# Substitutions in a helical minibinder against a MazG domain

This site asks a binder to cover a long hydrophobic surface while accommodating the mixed charges at its rim: arginines and a lysine at one end, and acidic and basic side chains close together at the other. The target is a MazG nucleotide pyrophosphohydrolase domain-containing protein from Coprobacillaceae, and the 64-residue minibinder meets it with two helices.

Target sequence: MDAHKRRKVRNIFDAIIWNAPELEKICKVWGNQHMLTIAMEECAELIQAVSKIKRNGSNPVDGEHLAEETADVLICICELFLMGYLNVDKTAKIFKEKVKRSMQRTQDYVKQLEEEAKYNGDL

Starting binder: SSLYRDVILLVEVIFKALEAIAEYAKARKSGGDDDEVYEKFLEKADETFDKFMDEFEEELEEEE

Modelled complex:
Amino acid sequence: MDAHKRRKVRNIFDAIIWNAPELEKICKVWGNQHMLTIAMEECAELIQAVSKIKRNGSNPVDGEHLAEETADVLICICELFLMGYLNVDKTAKIFKEKVKRSMQRTQDYVKQLEEEAKYNGDL
Amino acid sequence: SSLYRDVILLVEVIFKALEAIAEYAKARKSGGDDDEVYEKFLEKADETFDKFMDEFEEELEEEE
Repeated sequence: MDAHKRRKVRNIFDAIIWNAPELEKICKVWGNQHMLTIAMEECAELIQAVSKIKRNGSNPVDGEHLAEETADVLICICELFLMGYLNVDKTAKIFKEKVKRSMQRTQDYVKQLEEEAKYNGDL
Repeated sequence: SSLYRDVILLVEVIFKALEAIAEYAKARKSGGDDDEVYEKFLEKADETFDKFMDEFEEELEEEE
């Protein structure tokens, strides 16, 4: 892997690492129940941002809004780990299993489209 | 195929960062000097990133 790509990956890692003390302080000041409420609200805002993309199509204004709400949800995820509500090993294992299943379903769908194309093209 | 591998790398790096901040939170709750806990957290995070990236790059280069 070239050094440029490794540096880009490092920058993403560092964004989480360098902000951890401030995020932990935010969780302590407001308390866990408040932070759980915020996480629910930010998930709802992300749903609204996605709905606007679906309704309006890709555009710069709605794209910037989607990026904002995506960042807010990522912050809430970091805070759930900092508050101790999540086990990272369990979450990572479940994530990998769900991606694997999603890829299998996607591969099956691609095979279905290819079979349909052969039938329609050969006739 | 290259895009898929890049997405997997990104996700794994994010989980390594989440693992590190979860350990930081545990260390903070155990007490001790705040600056010392933070410095140990940064050192551990840096080691975790380098170890993971070195292992990931080695796996990419294997032909078997």

All structures and binding effects here come from computation, not experiment. Each candidate modifies the parent sequence, the best design so far, and its substitutions carry forward only where stated.

## Glycine in place of Glu12 and Ala45, valine in place of Ile21

Binder Glu12 pairs with target Lys96, Ile21 touches target Ile16, Ala20, Cys78 and Leu82, and Ala45 meets target Phe13 and Ile17. The result is a large predicted loss. The salt bridge disappears, Val21 loses target Ile16, and Gly45 only grazes target Phe13. The glycines may also destabilize the helices.

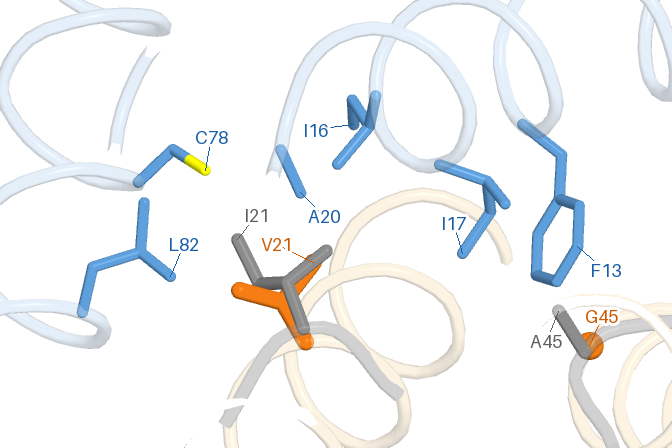
Binder Val21 and Gly45 near target Phe13, Ile16 and Leu82, with old side chains gray, new ones orange and target residues blue. The close-ups each come from a single predicted structure, whose polar contacts are dashed; the text follows the consensus of the predictions, so the two can differ.

## Alanine in place of Val11, isoleucine in place of Val13, tyrosine in place of Phe41

Binder Val11 touches target Phe95, Val13 meets target Val9 and Phe13, and Phe41 covers target Ile17 and Ala20. Predicted affinity is essentially unchanged. Ala11 and Ile13 keep their partners, while Tyr41 trades target Ala20 for a hydrogen bond to the target's Ile17 backbone, perhaps an even exchange.

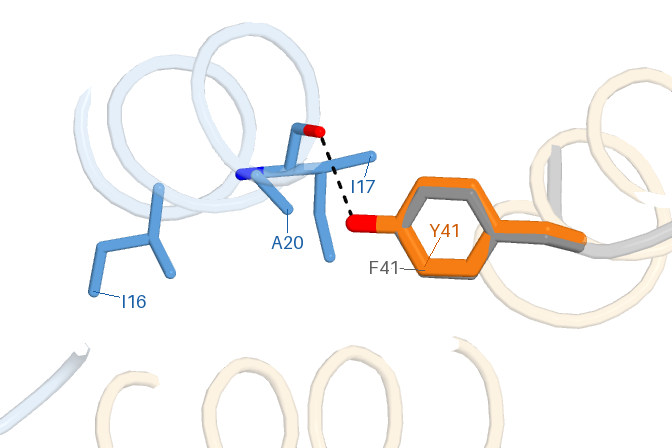
Tyrosine in place of Phe41, beside target Ile17 and Ala20.

## Lysine in place of Leu10, proline in place of Asp54, leucine in place of Glu57

Binder Leu10 rests on target Ile12, and both acids pair with target Arg6. This candidate underperforms badly in silico and has no reliable bound structure. Burying a charge, disrupting a helix with proline and removing salt bridges could all contribute.

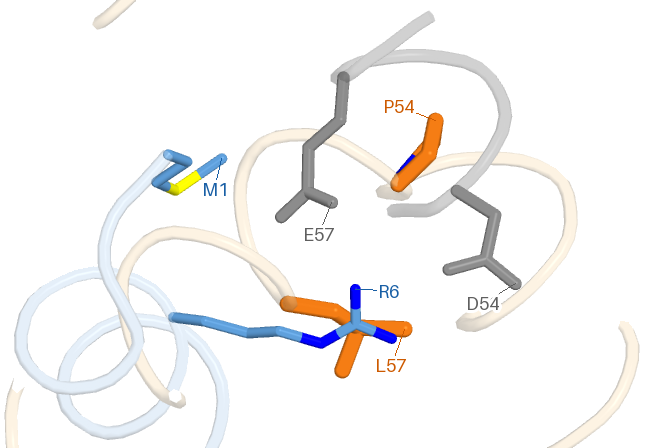
Binder Pro54 and Leu57, overlaid on the parent's pose near target Met1 and Arg6.

## Tryptophan in place of Ile14, histidine in place of Tyr38, methionine in place of Glu57

Binder Ile14 contacts target Ile16, Tyr38 meets target Pro21, and Glu57 reaches target Met1 and Arg6. The combination is expected to reduce affinity sharply. Trp14 adds target Leu74 and Ile77, but His38 scarcely reaches the proline and Met57 loses the salt bridge. Those losses, or crowding by the indole, may outweigh the extra packing.

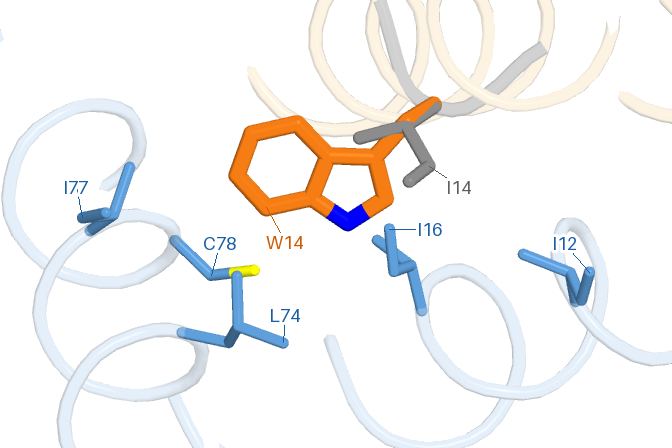
Tryptophan in place of Ile14, among target Ile16, Leu74 and Ile77.

## Serine in place of Val13, glutamate in place of Arg28, aspartate in place of Glu57

Binder Val13 lies against target Val9 and Phe13, while Arg28 and Glu57 pair with target Glu24 and Arg6, respectively. The set is computed to be highly unfavorable, and its placement is uncertain. Serine probably sacrifices hydrophobic packing, and Glu28 may repel target Glu24.

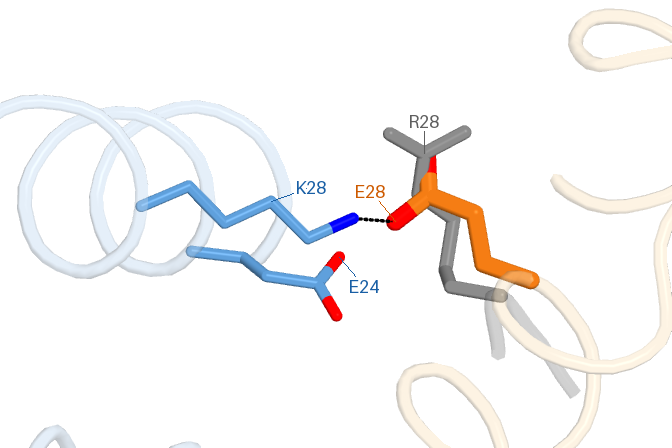
Glutamate in place of Arg28, near target Glu24 and Lys28.

## Lysine in place of Leu9, glutamate in place of Arg28, tyrosine in place of Glu57

Binder Leu9 covers target Met1 and Val9, with Arg28 and Glu57 bridging to target Glu24 and Arg6. A much weaker binder is expected. No dependable complex emerges, plausibly because both ends lose a salt bridge while a hydrophobic position gains a charge.

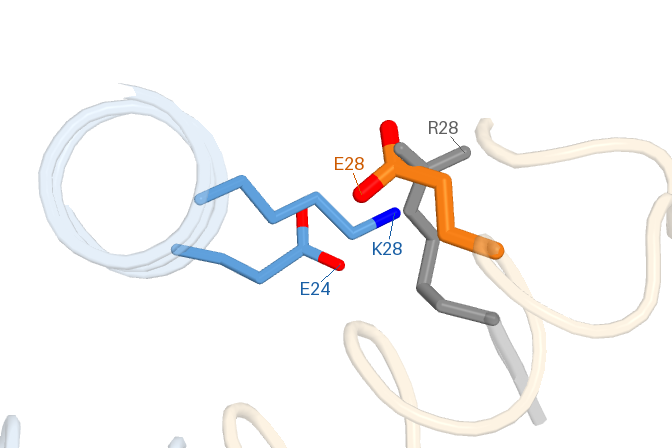
Glutamate in place of Arg28, superimposed on the parent's pose by target Glu24 and Lys28.

## Isoleucine in place of Leu10, valine in place of Ile21, lysine in place of Arg28

Binder Leu10 touches target Ile12, Ile21 spans target Ile16, Ala20, Cys78 and Leu82, and Arg28 pairs with target Glu24. The candidate roughly matches its parent in silico. Ile10 keeps its partner, Val21 gives up target Ile16 and Cys78, and the lysine makes no salt bridge, suggesting that those contacts are dispensable here.

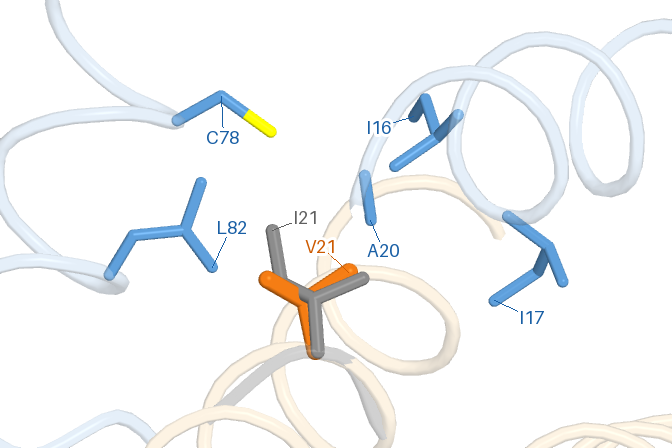
Valine in place of Ile21, with target Ile16, Ala20, Cys78 and Leu82.

## Isoleucine in place of Val13, leucine in place of Ala25, lysine in place of Arg28

Binder Val13 meets target Val9 and Phe13, Ala25 touches target Leu82, and Arg28 pairs with target Glu24. A predicted loss follows. These contacts survive, but binder Ile21 and Tyr24 lose target Cys78 and Pro21, respectively. Leu25, pressing a nonpolar group against target Glu24, is the likeliest cause, since the other substitutions appear in neutral candidates.

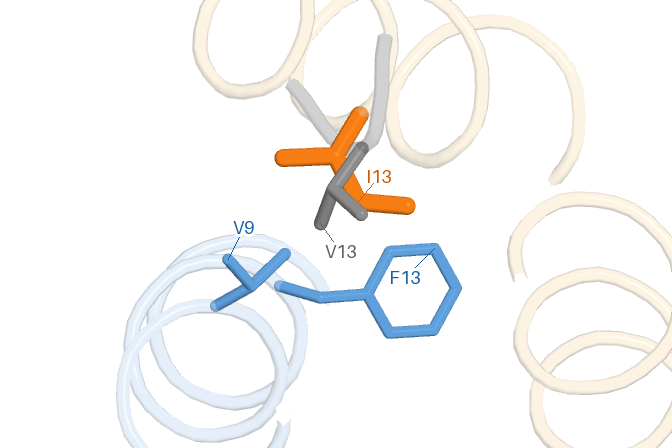
Isoleucine in place of Val13, against target Val9 and Phe13.

## Aspartate in place of Leu18, glycine in place of Ala45, alanine in place of Glu57

Binder Leu18 sits against target Cys78 and Phe81, Ala45 against target Phe13 and Ile17, and Glu57 against target Met1 and Arg6. The predicted loss is large, with no trustworthy binding geometry. A carboxylate in a hydrophobic patch is probably costly, though all three changes may matter.

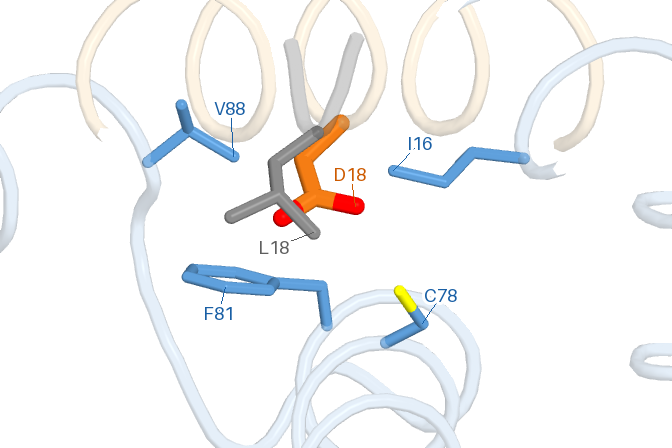
Aspartate in place of Leu18, near target Cys78, Phe81 and Val88.

## Isoleucine in place of Leu10, tryptophan in place of Tyr24, glutamine in place of Ala25

Binder Leu10 contacts target Ile12, Tyr24 covers target Ala20 and Pro21, and Ala25 meets target Leu82. This candidate outperforms in silico and becomes the parent sequence. Ile10 and Trp24 keep the same partners, while Gln25 hydrogen-bonds to target Glu24 and the target's Leu82 backbone. Satisfying these polar groups may explain the gain, although glutamine is not tested alone.

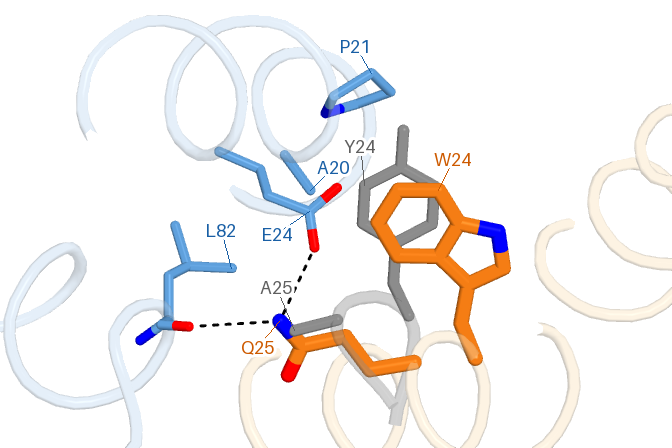
Binder Trp24 and Gln25 with target Ala20, Pro21, Glu24 and Leu82.

## Aspartate in place of Glu12, methionine in place of Leu42, glutamate in place of Met53

Binder Glu12 now only brushes target Lys96, Leu42 grazes target Ile17 and Trp18, and Met53 contacts target Met1 and Arg6. The computed effect is neutral. Met42 packs more fully and Glu53 pairs with target Arg6, but binder Asp54 loses its own bridge to that arginine, possibly cancelling the benefit.

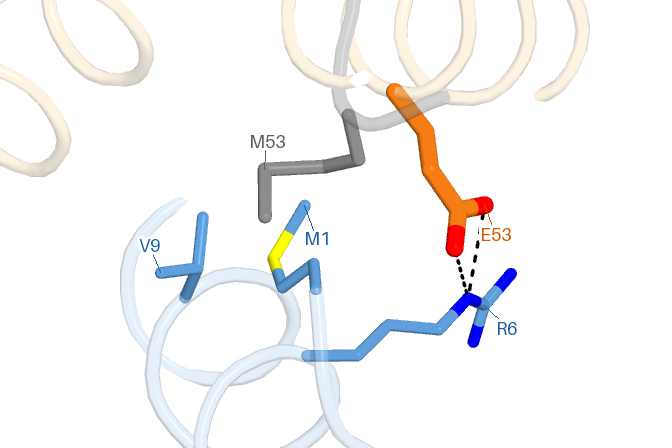
Glutamate in place of Met53, beside target Met1 and Arg6.

## Alanine in place of Val11, lysine in place of Arg28, phenylalanine in place of Tyr38

The outgoing residues contact target Phe95, Glu24 and Pro21, respectively. Little change in affinity is expected. Each replacement keeps that partner, suggesting that these positions tolerate smaller side chains of similar chemistry.

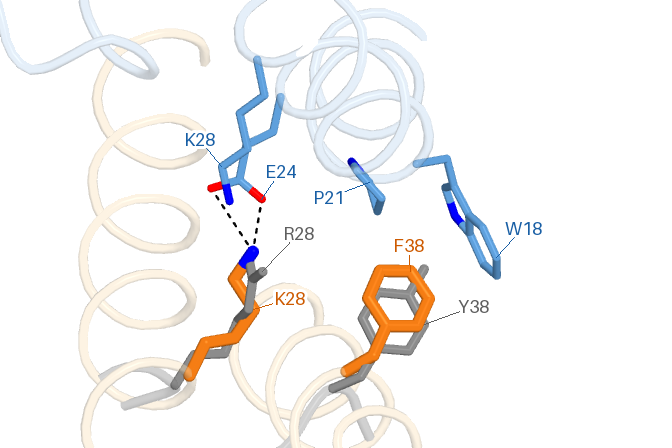
Binder Lys28 and Phe38 near target Trp18, Pro21 and Glu24.

## Glutamate in place of Asp6, methionine in place of Ala17 and Arg28

Binder Asp6 and Arg28 pair with target Lys5 and Glu24, while Ala17 nestles among target Phe13, Ile16 and Ile17. These substitutions are computed to be strongly unfavorable, leaving the binding mode unresolved. Met17 may be too large for its niche, and Met28 cannot form a salt bridge.

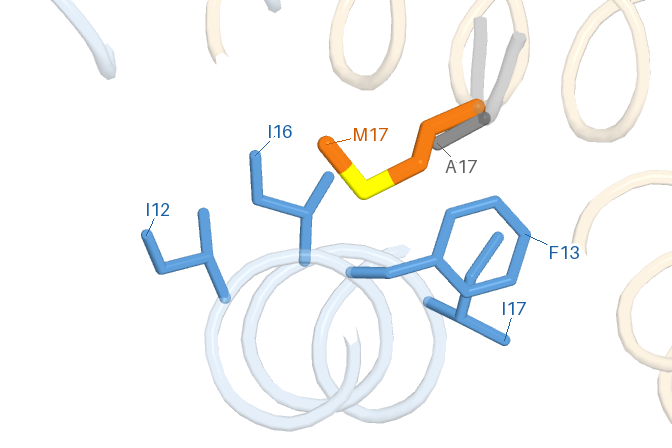
Methionine in place of Ala17, among target Phe13, Ile16 and Ile17.

## Isoleucine in place of Val13, valine in place of Ala20 and Ile21

Binder Val13 touches target Val9 and Phe13, binder Ala20 hardly reaches target Ile17, and Ile21 meets target Ile16 and Ala20. The set is expected to enhance affinity and becomes the parent sequence. Ile13 keeps its partners, Val20 settles against target Ile17, and Val21 retains only target Ala20. Shifting bulk from position 21 to 20 may improve the fit, though no substitution is isolated.

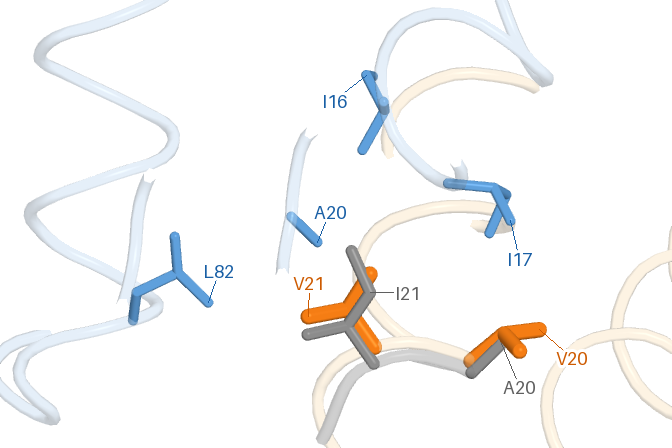
Binder Val20 and Val21 facing target Ile16, Ile17 and Ala20.

## Glycine in place of Glu12, glutamine in place of Glu19, tyrosine in place of Phe41

Binder Glu12 skims target Lys96, Glu19 lies near the like-charged target Asp89, and Phe41 rests on target Ile17. Neither gain nor loss is predicted. Gln19 hydrogen-bonds to target Asp89 and Tyr41 to the target's Ile17 backbone, while Gly12 makes no lasting contact. The new bonds may merely replace bonds to water.

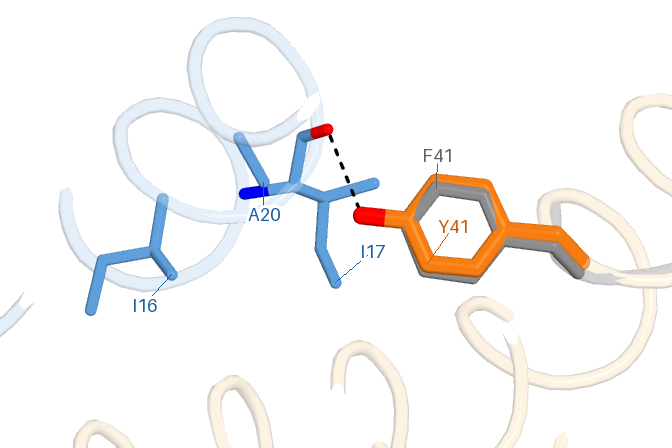
Tyrosine in place of Phe41, near target Ile16, Ile17 and Ala20.

## Glutamine in place of Glu19, tyrosine in place of Phe41, lysine in place of Glu61

Binder Glu19 and Phe41 adjoin target Asp89 and Ile17, while Glu61 has no stable target partner. The candidate is about level with its parent in silico. Both hydrogen bonds recur, Gln19 also touches target Val88, and Lys61 stays unengaged. This argues against Gly12 masking a benefit in the previous candidate.

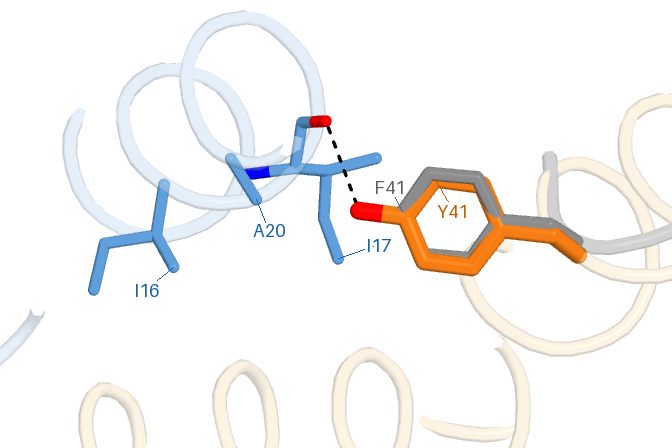
Tyrosine in place of Phe41, alongside target Ile17 and Ala20.

## Leucine in place of Ile14, threonine in place of Glu19, glutamate in place of Gln25

Binder Ile14 contacts target Ile12 and Ile16, Glu19 neighbors target Asp89, and Gln25 hydrogen-bonds to target Glu24 and Leu82. This is expected to be a weaker binder. Leu14 keeps its partners and Thr19 makes only glancing contact. Glu25 loses both hydrogen bonds and puts a negative charge beside target Glu24, the most plausible cause.

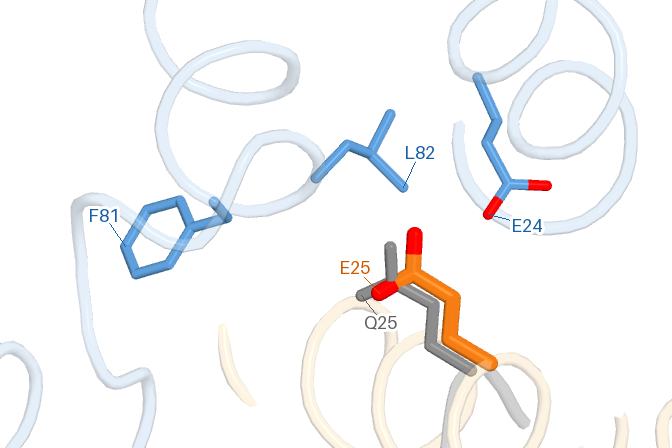
Glutamate in place of Gln25, by target Glu24 and Leu82.

## Valine in place of Ile14, isoleucine in place of Glu19, tryptophan in place of Tyr38

Binder Ile14 spans target Ile12 and Ile16, Glu19 sits near target Asp89, and Tyr38 grazes target Trp18 and Pro21. The candidate underperforms in silico. Ile19 lies against target Val88 and Asp89 and Trp38 packs more fully, but Val14 loses target Ile12 and binder Trp24 loses target Glu24. Peripheral packing may not compensate for a central gap.

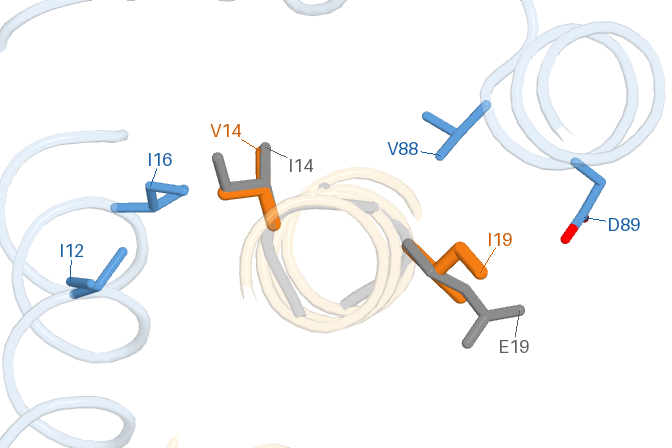
Binder Val14 and Ile19 with target Ile12, Ile16, Val88 and Asp89.

## The resulting design and the target's preferences

The best design overall: SSLYRDVILIVEIIFKALEVVAEWQKARKSGGDDDEVYEKFLEKADETFDKFMDEFEEELEEEE

It carries Ile10, Ile13, Val20, Val21, Trp24 and Gln25, giving a confidently modelled interface and a large predicted gain over the start.

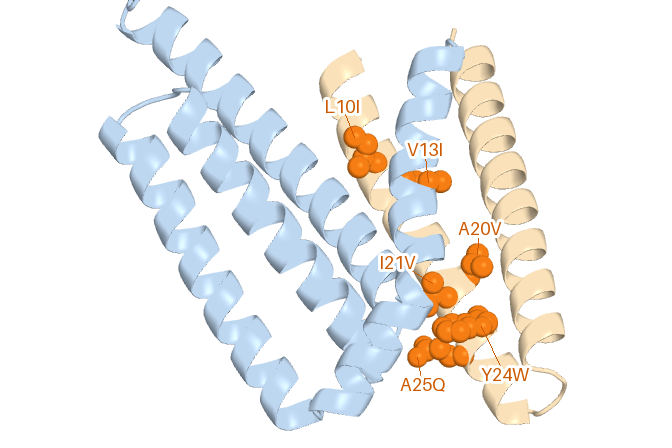
The final complex, with the target pale blue, the binder pale orange and side chains that differ from the start as orange spheres.

Because substitutions come in groups, preferences at single positions are inferences. The predictions favor a hydrophobic binder face: branched aliphatic residues at 10, 13, 14 and 20 against target Val9, Ile12, Phe13, Ile16 and Ile17, leucine at 18 against target Phe81, and alanine at 17 and 45. Binder Phe15 and Phe49 also pack broadly but are never varied.

At the rim, they favor an aromatic at binder position 24 over target Pro21, glutamine at 25 and a basic residue at 28 near target Glu24, and acids facing target Arg6. Every candidate that replaces binder Glu57 shows a large predicted loss. The predictions disfavor charged or polar residues in the hydrophobic face, a marked size change at 14, bulk at 17, glycine at 45, proline at 54, leucine at 25, and acids at 25 or 28.